# Designing a minibinder against a PaaI family thioesterase

The target is a PaaI family thioesterase from Kallipyga.

Target sequence: MIPKYRSADEPSREKNDNSMEYASPFRELLGIKVDKKDDDLAVLSCIIGQSQLNGGGIAHGGVVMALADTAMGTCFSNREDNRSYVTLDINYRFLGRALPGDKVVATARALREGGRILTSTCRLTVNGRLIGSASGSFYLLSD

Starting binder: GIEEAKALVIALRTRVLQLQGEIDIIEEYMRDDPGQTEYRDTKIATVASLKRQLAATKKALKAAEAELARLQ

The two are predicted to dock like this:
Amino acid sequence: MIPKYRSADEPSREKNDNSMEYASPFRELLGIKVDKKDDDLAVLSCIIGQSQLNGGGIAHGGVVMALADTAMGTCFSNREDNRSYVTLDINYRFLGRALPGDKVVATARALREGGRILTSTCRLTVNGRLIGSASGSFYLLSD
Amino acid sequence: GIEEAKALVIALRTRVLQLQGEIDIIEEYMRDDPGQTEYRDTKIATVASLKRQLAATKKALKAAEAELARLQ
């Protein structure tokens, strides 16, 4: 029962505690979780703790950029190969703030797949309020 | 040379996709997000900037495609 799209009963199975290329020390340091992965879609999240704040007491821009980069790199459909990729570029637009305790949700979609250059966008929200948008491209390394 | 011209076309096409995708996200939220007033001026300014960048990138892409066609 790949659940899905809110249309049917949605069982369990989506515990992605470290089953794919999602596990990394930096992702674990920031508490980034994979909430959903589907064809050309990934939803990741991060709860803003005290260690993620800037001097103004809101989420450091680097935290939301890291969440966006991770989500965009995760959304591509070739899960089984576990091949390495590198970020070529990321453009992030800061459109709102996240406060301590907020859950930032990053929803990334692939725009183009095929070949070695992969492109995606990402929206970032807190309780449905848009706080950022991003785009980026990624290079799939040879195995 | 022809390989540099191909690389430029690919880079510009990629940038067009990125810019359009970002504009679509922000405009959808500005249209459909009830009661969202925080950072509205920032969102408006960002979309305007992205649209200017998109227009410039599309112009550069057209020129790059013409040059590639000339070299082939």

All structures and binding changes here are computational predictions, not experimental observations.

## Helix 1 and the target's strands

Step 1. Aspartate in place of the binder's Tyr29 probably improves binding. Both side chains rest against the target's Leu130, while the binder's Lys43 loses its contact with that leucine and its hydrogen bond to the backbone of target Leu95. These contacts do not explain the gain, though an acid may suit a surface so rich in arginine. This variant becomes the baseline.

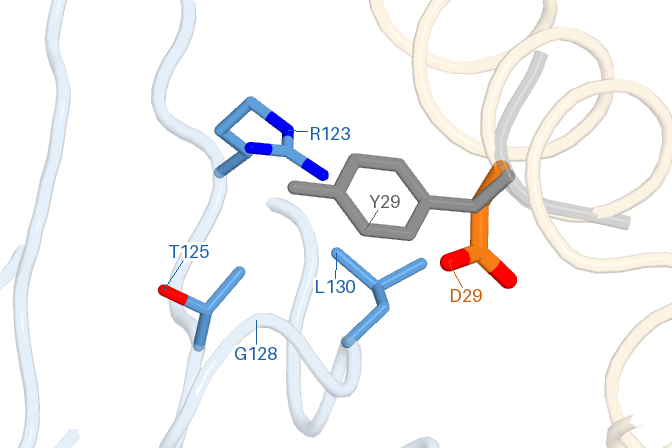
Aspartate in place of Tyr29 near target Arg123 and Leu130, with the old side chain gray, the new one orange and target residues blue. Dashes in these pictures mark polar contacts in a single prediction; the text counts only contacts that most of the models share.

Step 2 puts histidine in place of the binder's Gln18, threonine in place of both Ile25 and Ile26, and arginine in place of Lys43. The predicted bottom line is far poorer binding. No reliable bound structure emerges. In the baseline, Gln18 hydrogen-bonds to target Asp89, and the isoleucines cover target Arg123, Leu130 and Leu95. Smaller, more polar threonines may cover that patch poorly, but no single swap can be blamed.

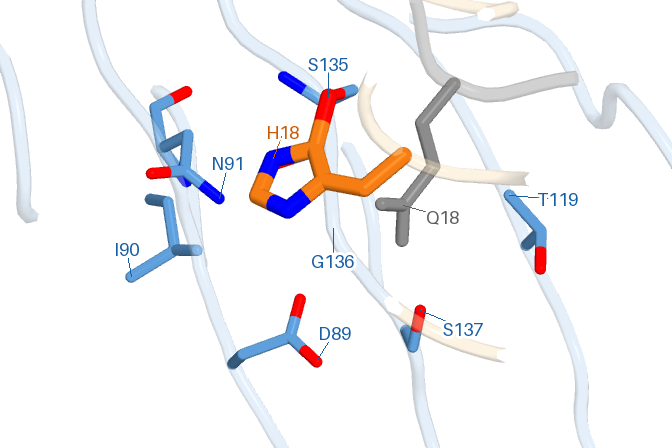
Histidine in place of Gln18, with target Asp89, Thr119 and Ser135.

Step 3. Alanine in place of the binder's Ile25 leaves the predicted hold on the target looser than the baseline's. Isoleucine lies against target Arg123 and Leu130, whereas alanine only grazes Leu130. The binder's Gln18 picks up other contacts, evidently without compensating. The position seems to need nonpolar bulk, and Ile25 stays.

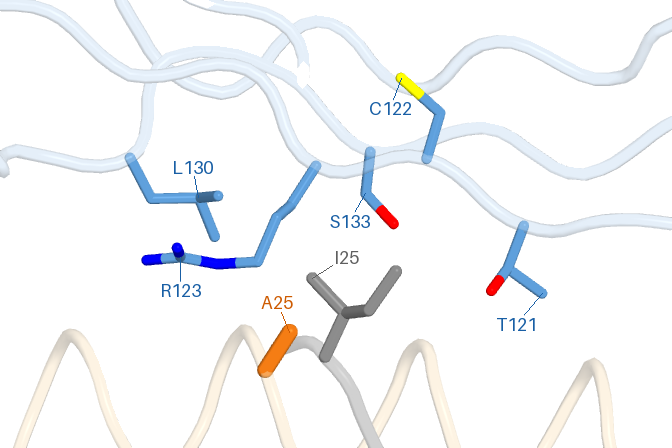
Alanine in place of Ile25, with target Arg123, Leu130 and Ser133.

## The loop between the helices

Step 4. With leucine in place of Glu38 in the binder's loop, predicted binding is down against the baseline. Glutamate forms a salt bridge with target Arg97, while the uncharged leucine finds no lasting partner. Losing that charge pair is the likely cost, so Glu38 stays.

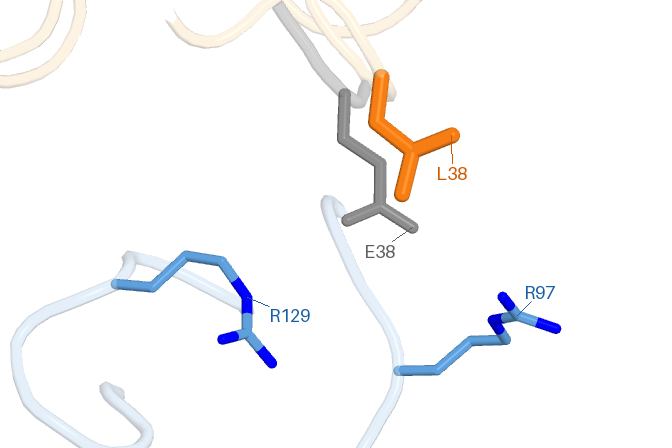
Leucine in place of Glu38, with target Arg97 and Arg129.

Step 5 tries tyrosine in place of the binder's Gln36. The computed verdict is a roughly equivalent binder. Glutamine only brushes target Arg129, and the aromatic ring settles against it, but the binder's Tyr39 loses contact with target Arg97. One contact may simply offset the other. The baseline is unchanged.

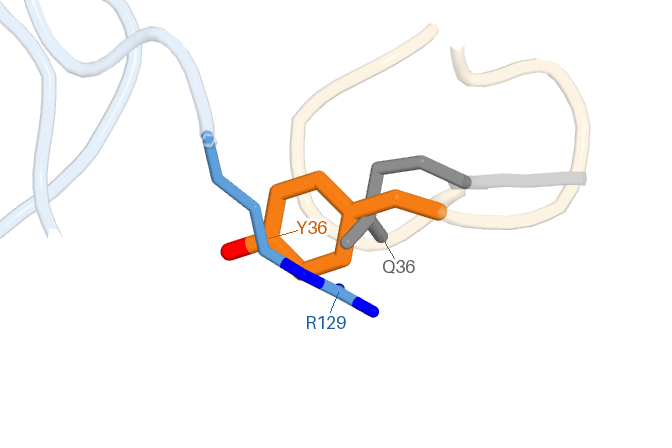
Tyrosine in place of Gln36, with target Arg129.

## The middle of helix 1 and its surroundings

Step 6. Leucine in place of both Glu22 and Thr42 on the binder probably impairs binding severely. The complex can no longer be modelled with confidence. Glu22 forms a salt bridge with target Arg93, hydrogen-bonds to Ser135 and lies against Ala134, whereas Thr42 hardly reaches the target. That makes position 22 the likelier culprit, though the swaps are not separated here. Neither is kept.

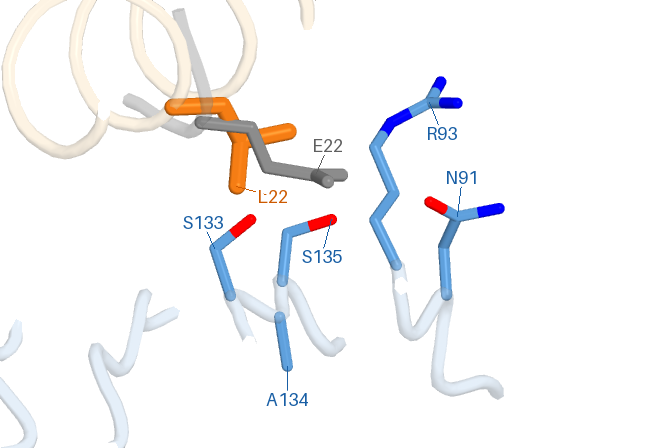
Leucine in place of Glu22, with target Arg93, Ala134 and Ser135.

Step 7 puts lysine in place of the binder's Thr14, aspartate in place of Glu22, alanine in place of Asp29 and leucine in place of Glu38. The bottom line is much poorer predicted binding. No dependable binding position is found. Aspartate keeps the charge at 22 but may be too short to preserve glutamate's contacts. The set also removes the acid at 29 and repeats the unfavorable Leu38, so the cause is unresolved and the baseline stands.

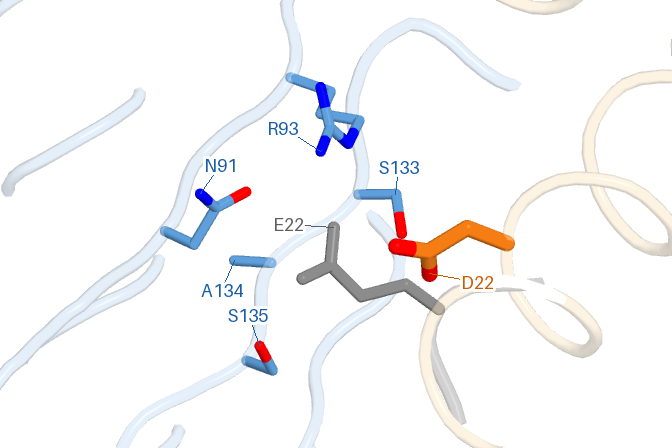
Aspartate in place of Glu22, with target Asn91, Arg93 and Ser135.

Step 8 puts serine in place of the binder's Arg15, asparagine in place of Leu17, arginine in place of Glu22 and glutamate in place of Thr46. Together they leave the modelled hold far looser than the baseline's. The binder's placement is too uncertain to read contacts from. Arg22 would set a positive charge beside target Arg93, and Glu46 replaces a threonine that nestles against target Arg93 and Leu95. Either could hurt, and the whole set is dropped.

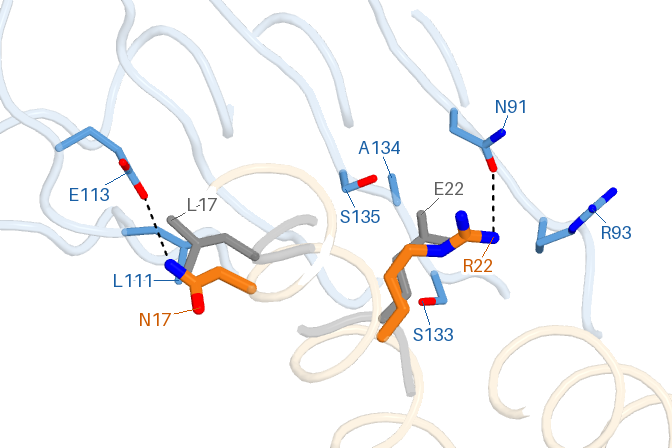
Arginine in place of Glu22 and asparagine in place of Leu17, with target Arg93, Leu111 and Ser135.

Step 9. With lysine in place of Gln18 and methionine in place of Glu22 on the binder, predicted binding is up against the baseline. Lysine turns the hydrogen bond with target Asp89 into a salt bridge, keeps touching Thr119 and Ser135, and adds contact with Gly136 and a hydrogen bond to Ser137. Methionine gives up the salt bridge with target Arg93 but spreads across Asn91, Arg93, Ala134 and Ser135, and its backbone hydrogen-bonds to Ser133. The binder's Arg15 also no longer sits close to the like charge of target Arg93.

Position 22 therefore does not strictly need an acid. A long, flexible, unbranched side chain may be what fits, which would describe both glutamate and methionine, provided it lacks arginine's positive charge. The two swaps share the credit and enter the baseline together.

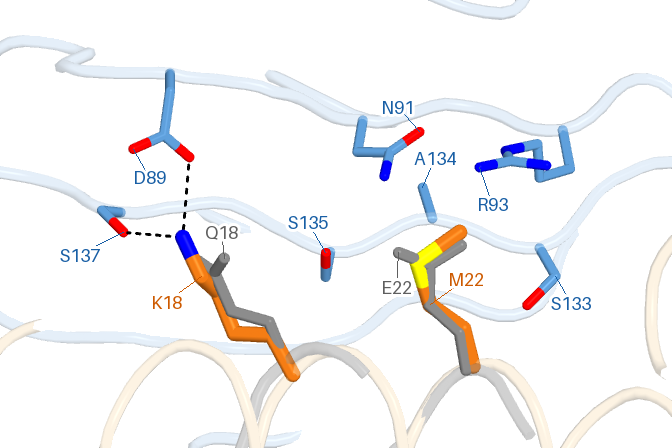
Lysine in place of Gln18 and methionine in place of Glu22, with target Asp89, Arg93, Ser135 and Ser137.

Step 10 tries phenylalanine in place of the binder's Lys18, tryptophan in place of Met22, leucine in place of Asp29 and arginine in place of Leu50. The predicted verdict is a badly impaired binder. No trustworthy complex is obtained. Phenylalanine cannot pair with target Asp89, tryptophan may crowd the strands, and Arg50 could bring positive charge toward target Arg93. These remain guesses, and none of the swaps is kept.

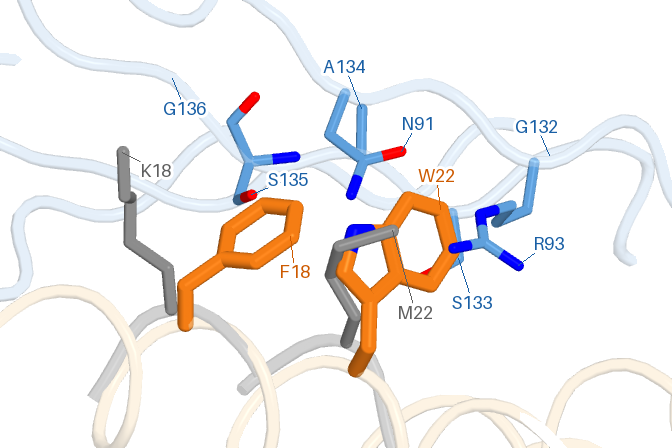
Phenylalanine in place of Lys18 and tryptophan in place of Met22, laid onto the baseline's pose, with target Asn91, Arg93 and Ser135.

Step 11. Asparagine in place of the binder's Thr14 probably makes little difference to binding. Both small polar side chains rest on target Thr119, so the interface is much the same. The baseline keeps threonine.

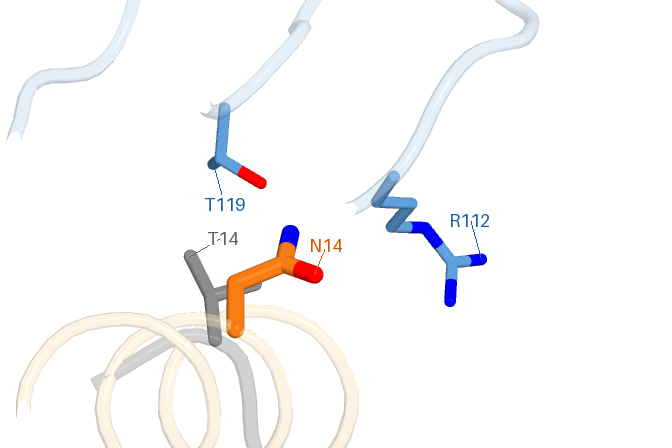
Asparagine in place of Thr14, with target Arg112 and Thr119.

## The loop and helix 2

Step 12 puts proline in place of the binder's Glu38 and lysine in place of Gln53. The computed bottom line is poorer binding. Proline loses the salt bridge with target Arg97 and only skims Arg129, while lysine brings a like charge near target Arg93. The result agrees with step 4 on the value of Glu38, although lysine may contribute. Both swaps are discarded.

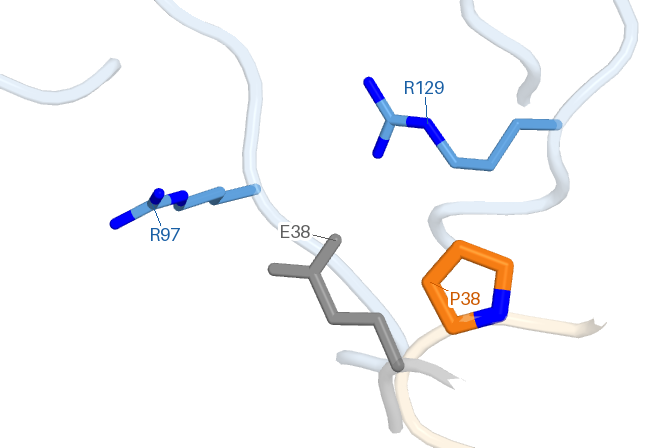
Proline in place of Glu38, with target Arg97 and Arg129.

Step 13. Arginine in place of the binder's Tyr39, with alanine in place of Gln53, leaves the predicted hold about as it was. Tyrosine covers target Leu95, Gly96 and Arg97, whereas arginine keeps only Leu95 and sits near the positive Arg97. Alanine drops a marginal contact with target Arg93, and the binder's Lys43 slips off Leu95. The contacts do not explain why this costs so little. The baseline stands.

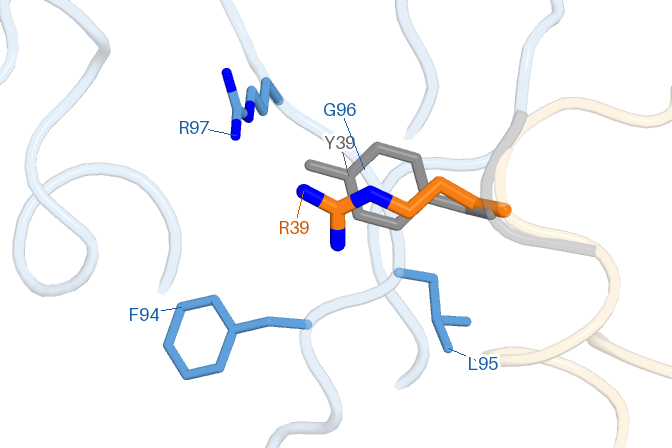
Arginine in place of Tyr39, with target Leu95, Gly96 and Arg97.

Step 14. With leucine in place of Thr42 on the binder, predicted binding is essentially flat against the baseline. Leucine makes fuller contact with target Leu95, but the binder's Lys43 shifts from Leu95 to Leu130, perhaps making this an even trade. The swap is not adopted here. Its harmlessness points further toward Leu22 as the problem in step 6, although the baseline has since changed.

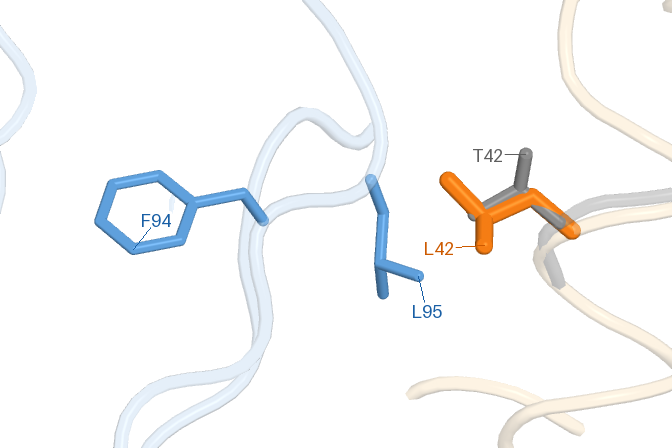
Leucine in place of Thr42, with target Phe94 and Leu95.

## Across both helices

Step 15 tries asparagine in place of both Thr14 and Asp33, leucine in place of Thr42 and glutamate in place of Ser49 on the binder. The predicted verdict is an improved binder. Asn14 still touches target Thr119 and Leu42 lies against Leu95. Position 33 still has no stable partner, and Glu49, like serine, only brushes target Arg93.

A new salt bridge appears between the binder's unchanged Glu28 and target Arg123, and it may account for the gain. Asn14 and Leu42 are each neutral alone, so the other two swaps or the combination presumably matter. All four enter the baseline.

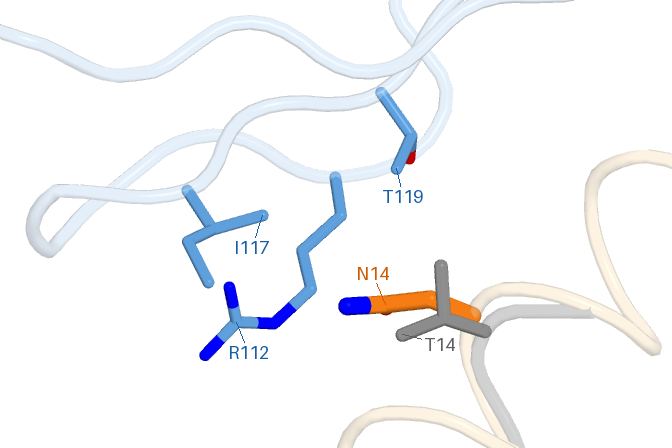
Asparagine in place of Thr14, with target Arg112, Ile117 and Thr119.

Step 16. Phenylalanine in place of the binder's Leu17, with methionine in place of Lys18, probably impairs binding. Phenylalanine gains contact with target Arg112. Methionine still lies along target Thr119, Ser135 and Gly136, but loses the salt bridge with Asp89 and the hydrogen bond to Ser137. Since similar packing survives, the missing charged tip is the likeliest explanation, though it is not isolated. Neither swap is kept.

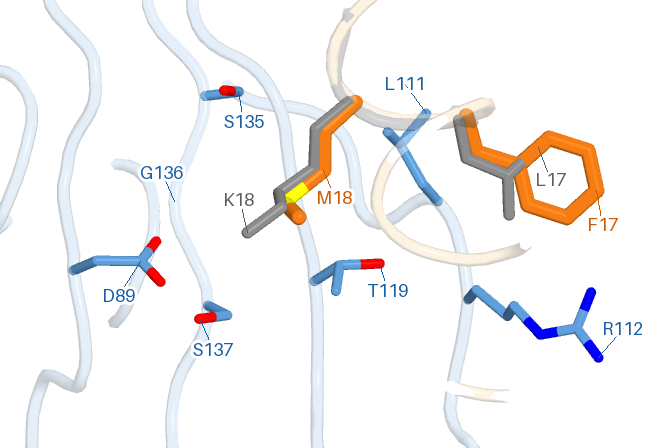
Methionine in place of Lys18 and phenylalanine in place of Leu17, with target Asp89, Arg112 and Ser137.

## What the target wants

The best design is the baseline from step 15. It carries Asn14, Lys18, Met22, Asp29, Asn33, Leu42 and Glu49, has a confidently modelled interface, and is predicted to bind far better than the starting binder.

Final binder: GIEEAKALVIALRNRVLKLQGMIDIIEEDMRDNPGQTEYRDLKIATVAELKRQLAATKKALKAAEAELARLQ

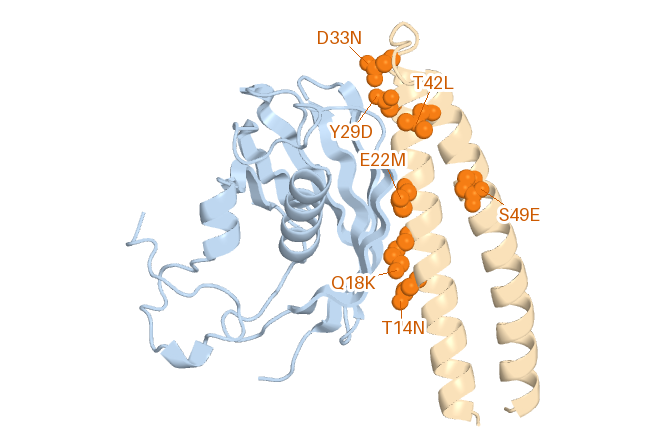
The whole final complex, with the target pale blue, the binder pale orange and side chains that differ from the start as orange spheres.

The predictions favor an interface carried mainly by the binder's helix 1. They favor lysine at 18, reaching target Asp89 and Ser137, together with flexible methionine at 22, lying across target Asn91, Arg93, Ala134 and Ser135. Position 25 needs nonpolar bulk against target Arg123 and Leu130, and aspartate does better than tyrosine at 29.

Around this core, the predictions favor glutamate at binder position 38, paired with target Arg97. The best design also pairs Glu28 with target Arg123 and surrounds target Leu95 with Ile26, Tyr39, Leu42, Lys43 and Thr46. Binder positions 14, 36, 39 and 42 tolerate some substitution.

The clearest things to avoid are shrinking the binder's Ile25 and removing the acid at 38. Losing the charge at 18, or placing leucine, aspartate, arginine or tryptophan at 22, also looks unfavorable, though that evidence comes only from combined swaps.